Target, flagellar FliJ protein from Rhodospirillales: MTALDQLVRVHRWNLDEKRQKLAELERLRERLVGNISVLDAELQREKEVAAVSDVTSIALPAFIRATLERRKKIEESVAEVDRSIAAARDEITDAFQEFKKYETAHGNHQRREAQKHSKREQAVADEIGLELHRRQVASGS

Starting minibinder: SEAEIKQLLEEADIRLKKFGKVIDKLPGLSPEAVEVLKAVLKAREKSRKAGDPRVFYKDARKILEKYADSKDPQVRGLLARLKSFLDKMEPLLN

Structure prediction before any mutation:
């Protein structure tokens, strides 16, 4: 295993780590947006109950204020997660460029080694052919 | 939207003002049921002035405790509805 092999593996691992972090952030964002949907649905149900209940009608303004406070906090969390997602995407871009740099260097190295091997095989085959020709000439008939 | 929510709060305030003016005159309410409704209205007004829904929640829980042993069917019905409301409100306040 060459130093280039090790560098490709390290940078692939680093890239995969960054991708996993982004996926975690995206799942978190999805949950937070779902929580907003739940809040909106709960408020709608309480408005419907308030239409037929004197206690709920009196209490509804406090429920509305509590819902708005919670919704605002969740929206602030979504904004924070969106900033983290943007940063994570930038890290993935950088990690991908590093990985490709070493993958390309490794590919170039492998092609050079294969080319060297092919030239040696041709040189050996040429040498065998010359020797067989020499033996045919010397034993000639 | 913000505008729709502001309108809902204004409509609720108008409804509550009308209700507060006539609560003592409503036929069919027991004196204890009137007491409970007035206490809930007072908790709502206190919360409105403070701009803090936790003020309503705290005072409303005290109302549940104060009247917990009432045998009046009207009061029991009001407390059941109030308790159901407060249980739904609690997660929003954390």
């Amino acid at each position: 295993m060459t130093a280039l092999d090790q560098l490709v593996r390290v940078h692939r691992w680093n890239l995969d780590e960054k991708r996993q972090k982004l996926a975690e952030l995206e799942r978190l964002r999805e949950r937070l947006v779902g929580n907003i949907s739940v809040l909106d649905a709960e408020l709608q149900r309480e408005k419907e109950v308030a239409a037929v209940s004197d206690v709920t009608s009196i209490a509804l303004p406090a429920f509305i204020r509590a819902t708005l406070e919670r919704r605002k906090k969740i929206e602030e969390s979504v904004a924070e997660v969106d900033r983290s997602i943007a940063a994570a995407r930038d890290e993935i871009t950088d990690a991908f460029q590093e990985f490709k740099k070493y993958e390309t260097a490794h590919g170039n190295h492998q092609r050079r080694e294969a080319q060297k091997h092919s030239k040696r095989e041709q040189a050996v085959a040429d040498e065998i052919g010359l020797e067989l020709h020499r033996r045919q000439v010397a034993s000639g008939s | 939207s913000e505008a729709e929510i502001k309108q809902l709060l204004e409509e609720a305030d108008i409804r509550l003002k009308k209700f507060g003016k006539v609560i003592d005159k409503l036929p069919g309410l027991s004196p204890e049921a009137v007491e409970v409704l007035k206490a809930v209205l007072k908790a709502r007004e206190k919360s409105r002035k403070a701009g803090d829904p936790r003020v309503f929640y705290k005072d409303a829980r005290k109302i549940l405790e104060k009247y917990a042993d009432s045998k009046d069917p009207q009061v029991r019905g009001l407390l059941a509805r109030l308790k159901s409301f407060l249980d739904k409100m609690e997660p929003l306040l954390n």

All structures and effects described here came from structure prediction, and binding was never measured.

## Step 1: positions 53 and 92

The paired changes p.Pro53Glu/p.Leu92Phe gave much lower predicted affinity and were discarded. Binder Pro53, in helix 3, had rested against target Ala62, Arg65 and Ala66, and binder Leu92, in helix 4, against target Phe63, Ala66 and Thr67. The variant could not be placed reliably on FliJ. Either the new charge or the larger ring may have spoiled the fit around target Ala66.

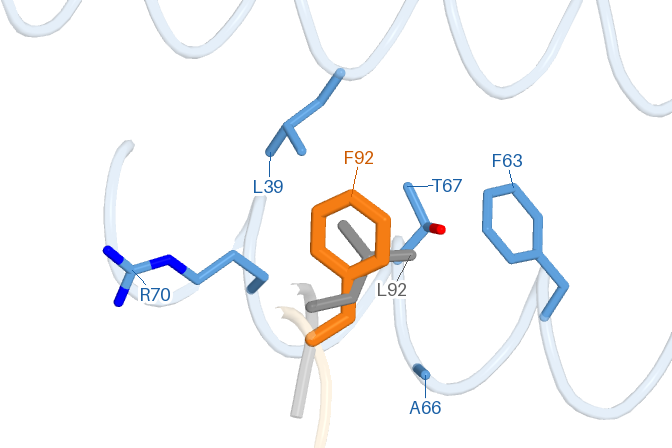
The p.Leu92Phe change, with the old side chain in gray, the new one in orange and target residues, including Phe63, Ala66 and Thr67, in blue. Throughout, dashed lines are the polar contacts of just the one model drawn; only those that persist from model to model count as bonds in the text.

## Step 2: positions 85 and 92

Predicted affinity was lower with p.Phe85Val/p.Leu92Lys, so the starting design remained the current lead. In binder helix 4, Phe85 had covered target Thr56, Ala59, Leu60 and Phe63. The variant docked differently, with its Val85 against target Asp54 and Ile58 and its Lys92 lacking a stable partner. Reduced hydrophobic surface around target Phe63 probably allowed the shift, although the two changes were not separated.

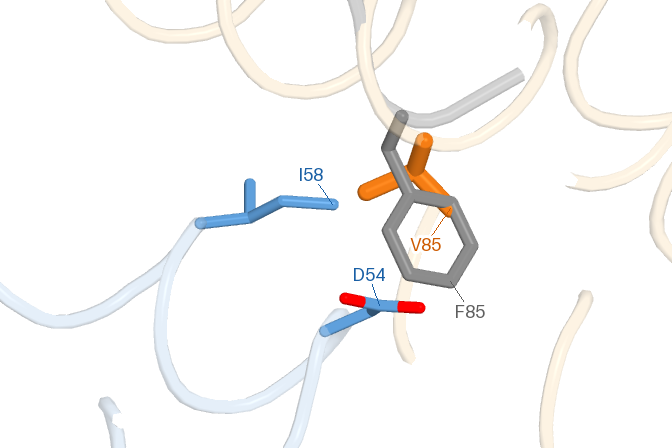
The p.Phe85Val change near target Asp54 and Ile58, with the old binder superimposed on the new pose.

## Step 3: position 91

The change p.Pro91Lys raised predicted affinity and was carried forward. Both residues only grazed target Arg70, so contacts did not explain the gain. Proline lacks the amide hydrogen used in helical hydrogen bonding, and replacing it may have steadied the end of binder helix 4.

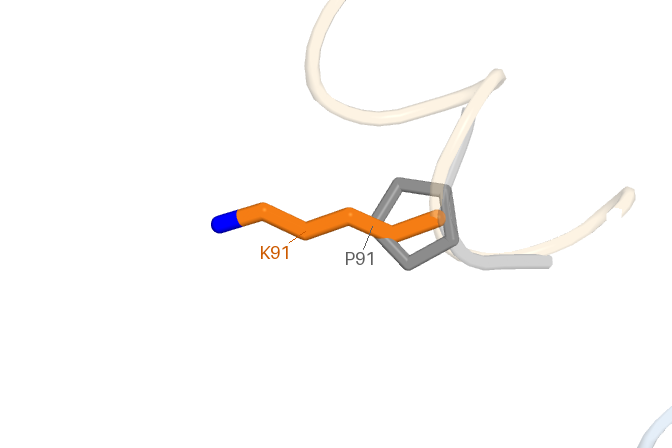
The p.Pro91Lys change, with no target residue near enough to be drawn.

## Step 4: position 81

With p.Arg81Glu, predicted affinity was far lower, and the change was rejected. Binder Arg81, in helix 4, only brushed target Ser53 in the current lead, but had formed a salt bridge with target Asp54 in the starting design. No dependable binding mode emerged for the variant. Charge reversal plausibly introduced repulsion from this acidic part of FliJ.

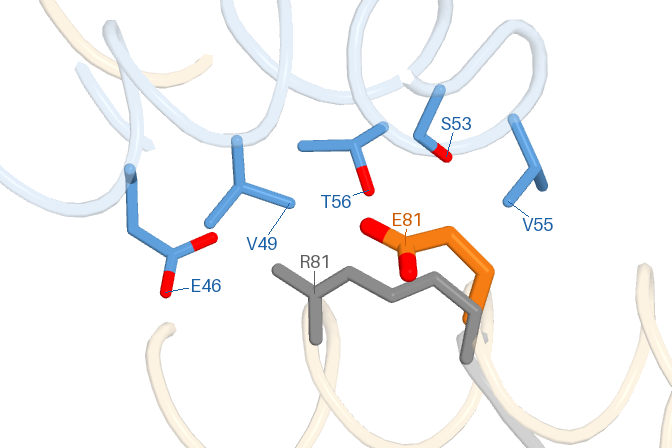
The p.Arg81Glu variant superimposed on the earlier pose, near target Glu46, Ser53, Val55 and Thr56.

## Step 5: position 56

Introducing p.Phe56Ile lowered predicted affinity, and phenylalanine was retained. From binder helix 3, the ring had spanned target Ala59 and Ala62, whereas isoleucine reached only the former. Binder Phe85 also lost target Phe63, while binder Arg81 gained a hydrogen bond to target Ser53 and binder Met89 reached target Ala66. Alanines leave a shallow surface that a broad ring probably covered better than a branched chain.

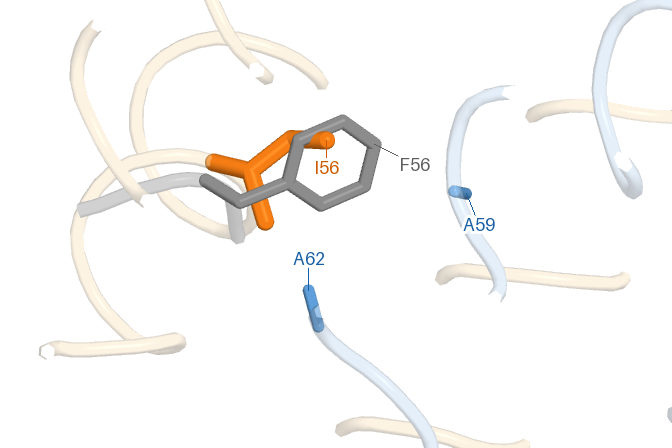
The p.Phe56Ile change opposite target Ala59 and Ala62.

## Step 6: position 8

Higher predicted affinity followed p.Leu8Ser, which joined Lys91 in the current lead. In binder helix 1, leucine had lain against target Lys47, and serine hydrogen-bonded to it instead. Binder Ile5 also gained contact with target Leu43, and binder Leu37 with target Ile58. A small polar residue is a reasonable neighbor for lysine, but this step did not establish whether the hydrogen bond or the surrounding adjustments mattered.

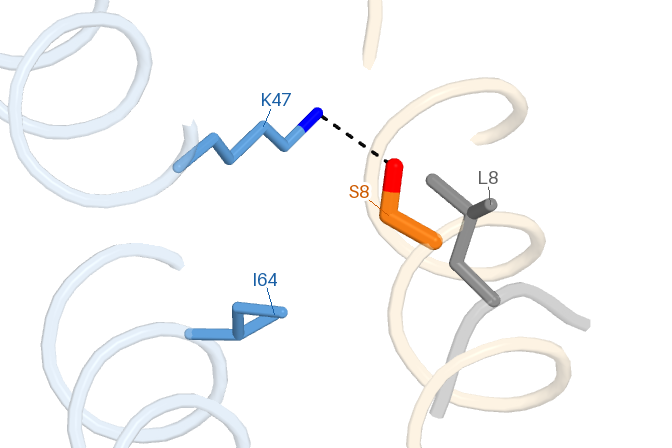
The p.Leu8Ser change beside target Lys47 and Ile64.

## Step 7: position 44

The change p.Arg44Asn left predicted affinity about the same and was not adopted. Arginine in binder helix 2 had leaned on target Ile58 and Pro61, which the shorter asparagine hardly reached. Target Arg65 gained a salt bridge with binder Asp13 and contact with binder Arg48, while binder Pro53 lost target Ala62 and Glu69. These gains and losses may have balanced.

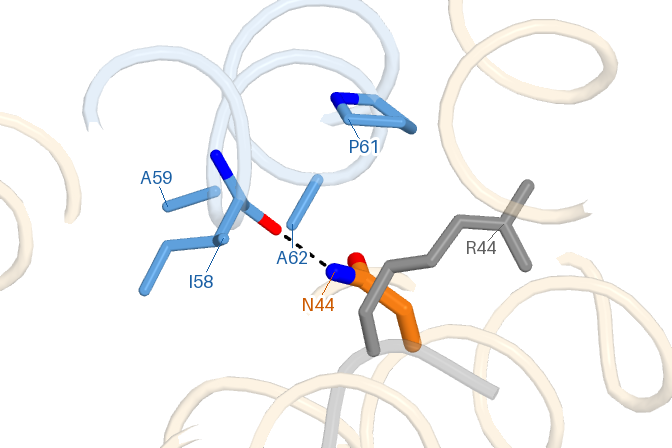
The p.Arg44Asn change near target Ile58, Ala59, Pro61 and Ala62.

## Step 8: position 82

Predicted affinity fell with p.Leu82Phe, which was set aside. Both side chains met target Val55 from binder helix 4, but the backbone hydrogen bond from binder Asn94 to target Arg70 disappeared. The bulkier ring found no new partner and may have displaced the helix enough to disturb its end.

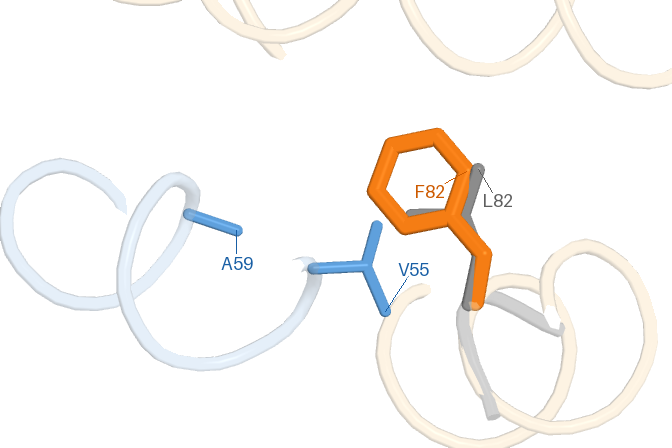
The p.Leu82Phe change beside target Val55 and Ala59.

## Step 9: position 9

The p.Leu9Lys variant had lower predicted affinity and was dropped. Leucine in binder helix 1 had fitted against target Pro61, Ile64 and Arg65. Lysine kept the contact with target Ile64 but brought positive charge close to target Arg65, and binder Leu37 and Val40 both lost target Val55. Repulsion and poorer hydrophobic packing probably contributed.

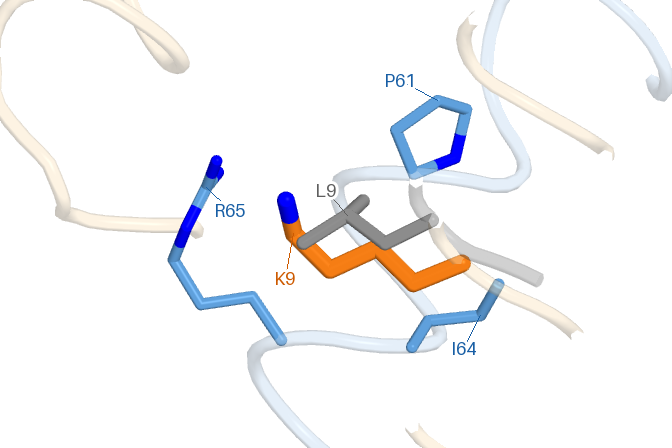
The p.Leu9Lys change among target Pro61, Ile64 and Arg65.

## Step 10: positions 8 and 44

Together, p.Ser8Leu/p.Arg44Asn made no appreciable difference to predicted affinity, and the current lead stood. Binder Leu8 exchanged the hydrogen bond to target Lys47 for packing, while binder Asn44 kept target Pro61 but not Ile58. As in step 7, binder Asp13 and Arg48 engaged target Arg65. Restoring leucine carried no evident cost here, suggesting that the advantage of serine depended on its context.

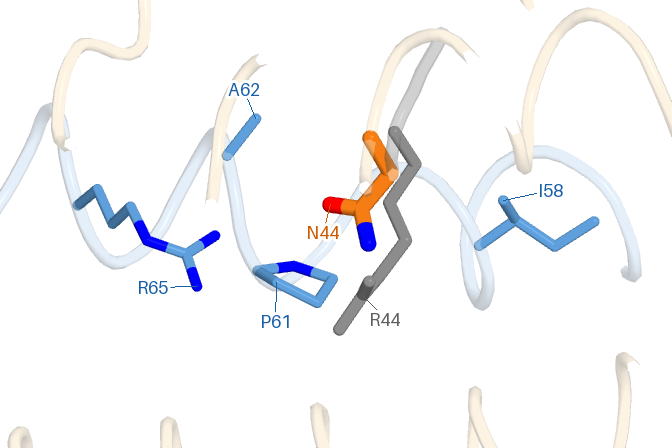
The p.Arg44Asn change near target Ile58, Pro61, Ala62 and Arg65.

## Step 11: positions 5 and 40

The combination p.Ile5Tyr/p.Val40Trp lowered predicted affinity, and neither change was kept. In binder helix 1, Tyr5 preserved contact with target Leu43 and Leu68, added target Ile64, Thr67 and Arg71, and hydrogen-bonded to target Asp40. In binder helix 2, Trp40 retained target Ile58 but lost Val55, and binder Leu37 and Arg44 came away from target Ile58. Disruption around helix 2 may have outweighed the added contacts, but neither change was tested alone.

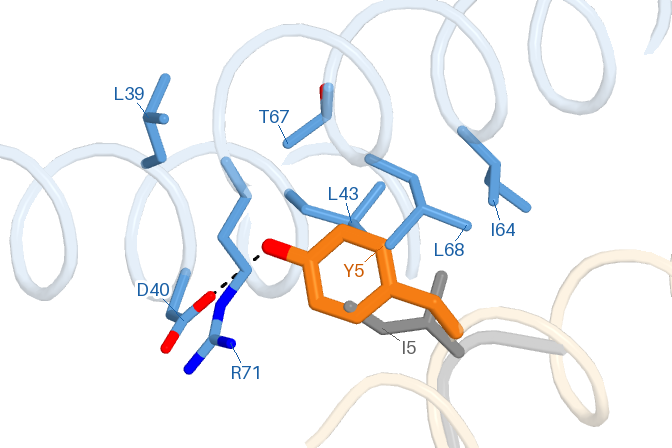
The p.Ile5Tyr change with target residues including Asp40, Leu43, Ile64 and Leu68.

## Step 12: position 37

Predicted affinity was essentially unchanged by p.Leu37Tyr, so leucine stayed. Either residue in binder helix 2 lay against target Asp54, Val55 and Ile58, while binder Phe85 traded target Thr56 for Glu46. The site appeared to accommodate a ring without benefiting from it.

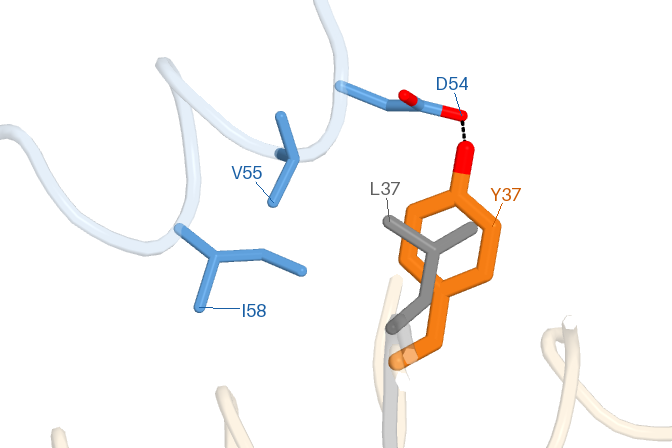
The p.Leu37Tyr change beside target Asp54, Val55 and Ile58.

## Step 13: positions 56 and 89

A large drop in predicted affinity accompanied p.Phe56Tyr/p.Met89His, and both changes were discarded. Binder Phe56 had covered target Ala59 and Ala62, with Met89 of binder helix 4 also meeting the latter. The variant had no reliably predicted position on FliJ. Burying polar groups against these alanines may have been costly, although the share of each change remained unknown.

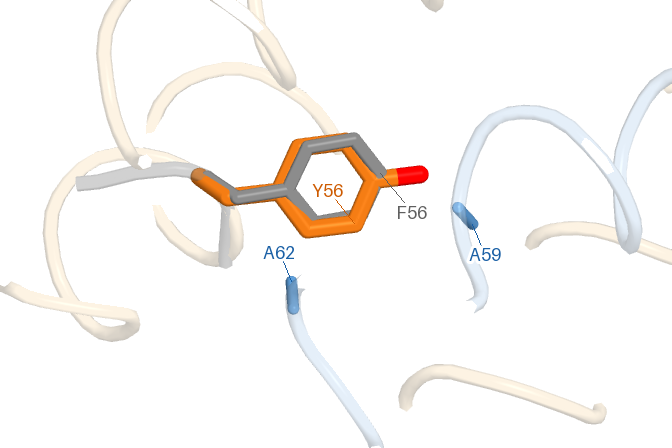
The p.Phe56Tyr change near target Ala59 and Ala62, with the variant superimposed on the earlier pose.

## Step 14: position 12

The change p.Ala12Val was roughly neutral for predicted affinity and was not retained. Alanine and valine in binder helix 1 each sat against target Pro61. The extra methyl groups were apparently tolerated but reached no further partner.

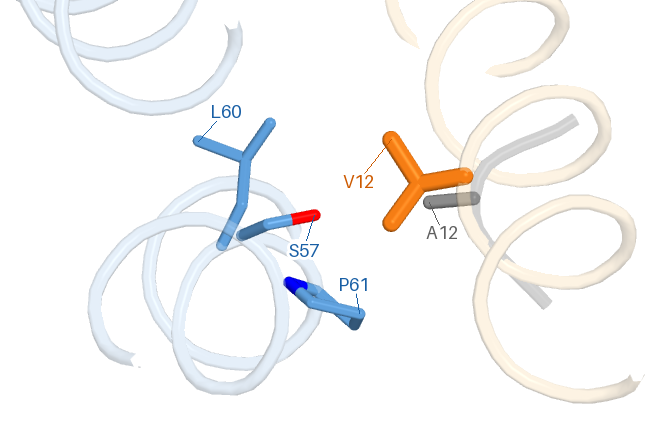
The p.Ala12Val change near target Ser57, Leu60 and Pro61.

## Step 15: position 41

After p.Leu41Pro, predicted affinity was much lower, and the current lead was kept. Proline still touched target Ile58, as leucine had, but binder Ile5, Leu16 and Leu37 lost target Leu43, Pro61 and Asp54, respectively. Such scattered losses suggested that proline distorted binder helix 2 and shifted helix 1 with it.

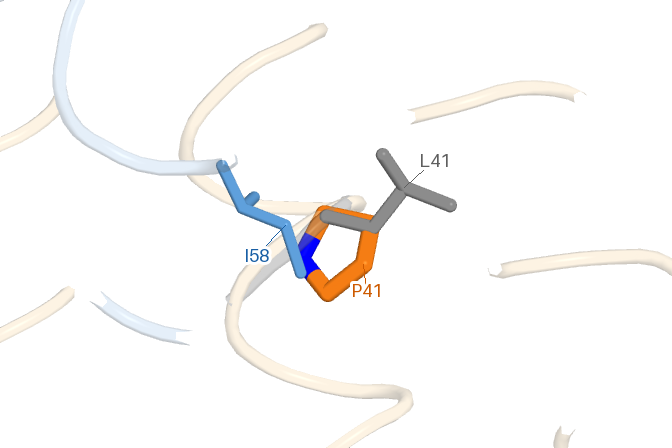
The p.Leu41Pro change beside target Ile58.

## Step 16: position 8

The p.Ser8Ala variant had about the same predicted affinity as the current lead, which kept serine. Alanine lost the hydrogen bond to target Lys47 and only skimmed that residue and target Ile64, while binder Lys88 gained target Phe63 and binder Met89 gained target Ala66. The hydrogen bond thus seemed dispensable. Small size may have mattered more in step 6, although step 10 showed that leucine was not always a handicap.

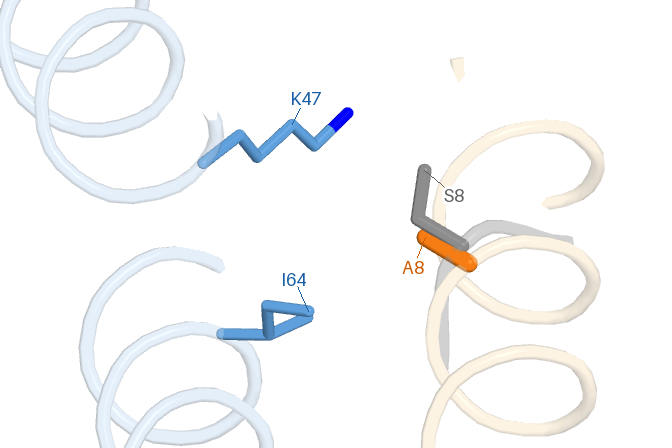
The p.Ser8Ala change near target Lys47 and Ile64.

## Step 17: positions 6 and 16

With p.Lys6Glu/p.Leu16Val, predicted affinity was higher, and both helix 1 changes were adopted. Binder Glu6 settled against target Leu68, which lysine had scarcely reached, and binder Val16 kept target Ile58 and Pro61 while giving up Ser57. Binder Ile5, Ala12 and Asp13 gained target Arg71, Leu60 and Pro61, respectively, though binder Arg44 lost target Ile58. Helix 1 may have seated more closely, but neither change could be credited individually.

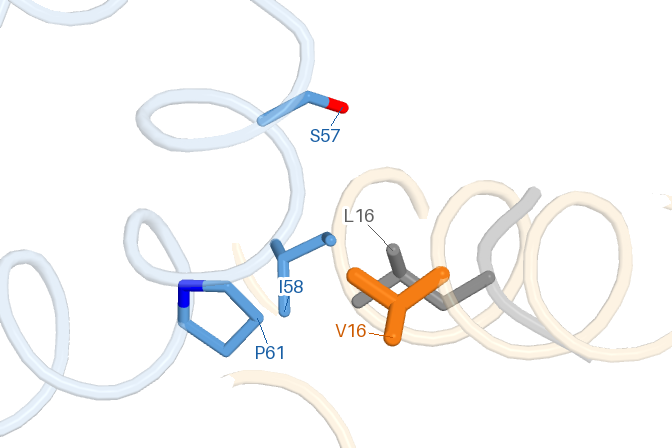
The p.Leu16Val change near target Ser57, Ile58 and Pro61.

## Resulting design

The best design carried p.Lys6Glu/p.Leu8Ser/p.Leu16Val/p.Pro91Lys, with a confidently modelled interface and much higher predicted affinity than the starting design.

Final sequence: SEAEIEQSLEEADIRVKKFGKVIDKLPGLSPEAVEVLKAVLKAREKSRKAGDPRVFYKDARKILEKYADSKDPQVRGLLARLKSFLDKMEKLLN

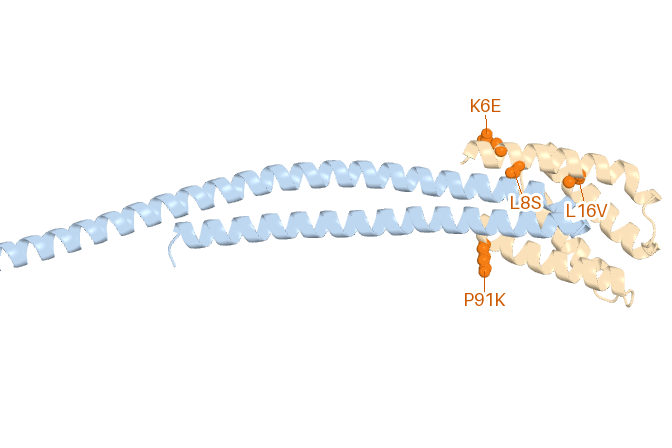
The whole final complex, with the target in pale blue, the binder in pale orange and side chains that differ from the start as orange spheres.

The predictions favored hydrophobic coverage of the FliJ helix from Val55 to Leu68. On the binder, this meant phenylalanine at position 56 over target Ala59 and Ala62, leucine at 9 against target Pro61 and Ile64, and leucine rather than a ring at 82 against target Val55. Binder Pro53, Phe85, Met89 and Leu92 extended the nonpolar surface, although support for them came only from paired changes. Binder Val16, Leu37, Val40 and Leu41 surrounded target Ile58.

At the edges, the predictions favored arginine at binder position 81, which, like binder Lys88, ended in a salt bridge with target Glu46. Serine or alanine suited binder position 8, and positions 12, 37 and 44 tolerated the substitutions tried. The predictions disfavored proline at helical positions 41 and 91, negative charge at 81 and positive charge at 9, as well as the paired introduction of polar groups at 56 and 89 or large rings at 5 and 40.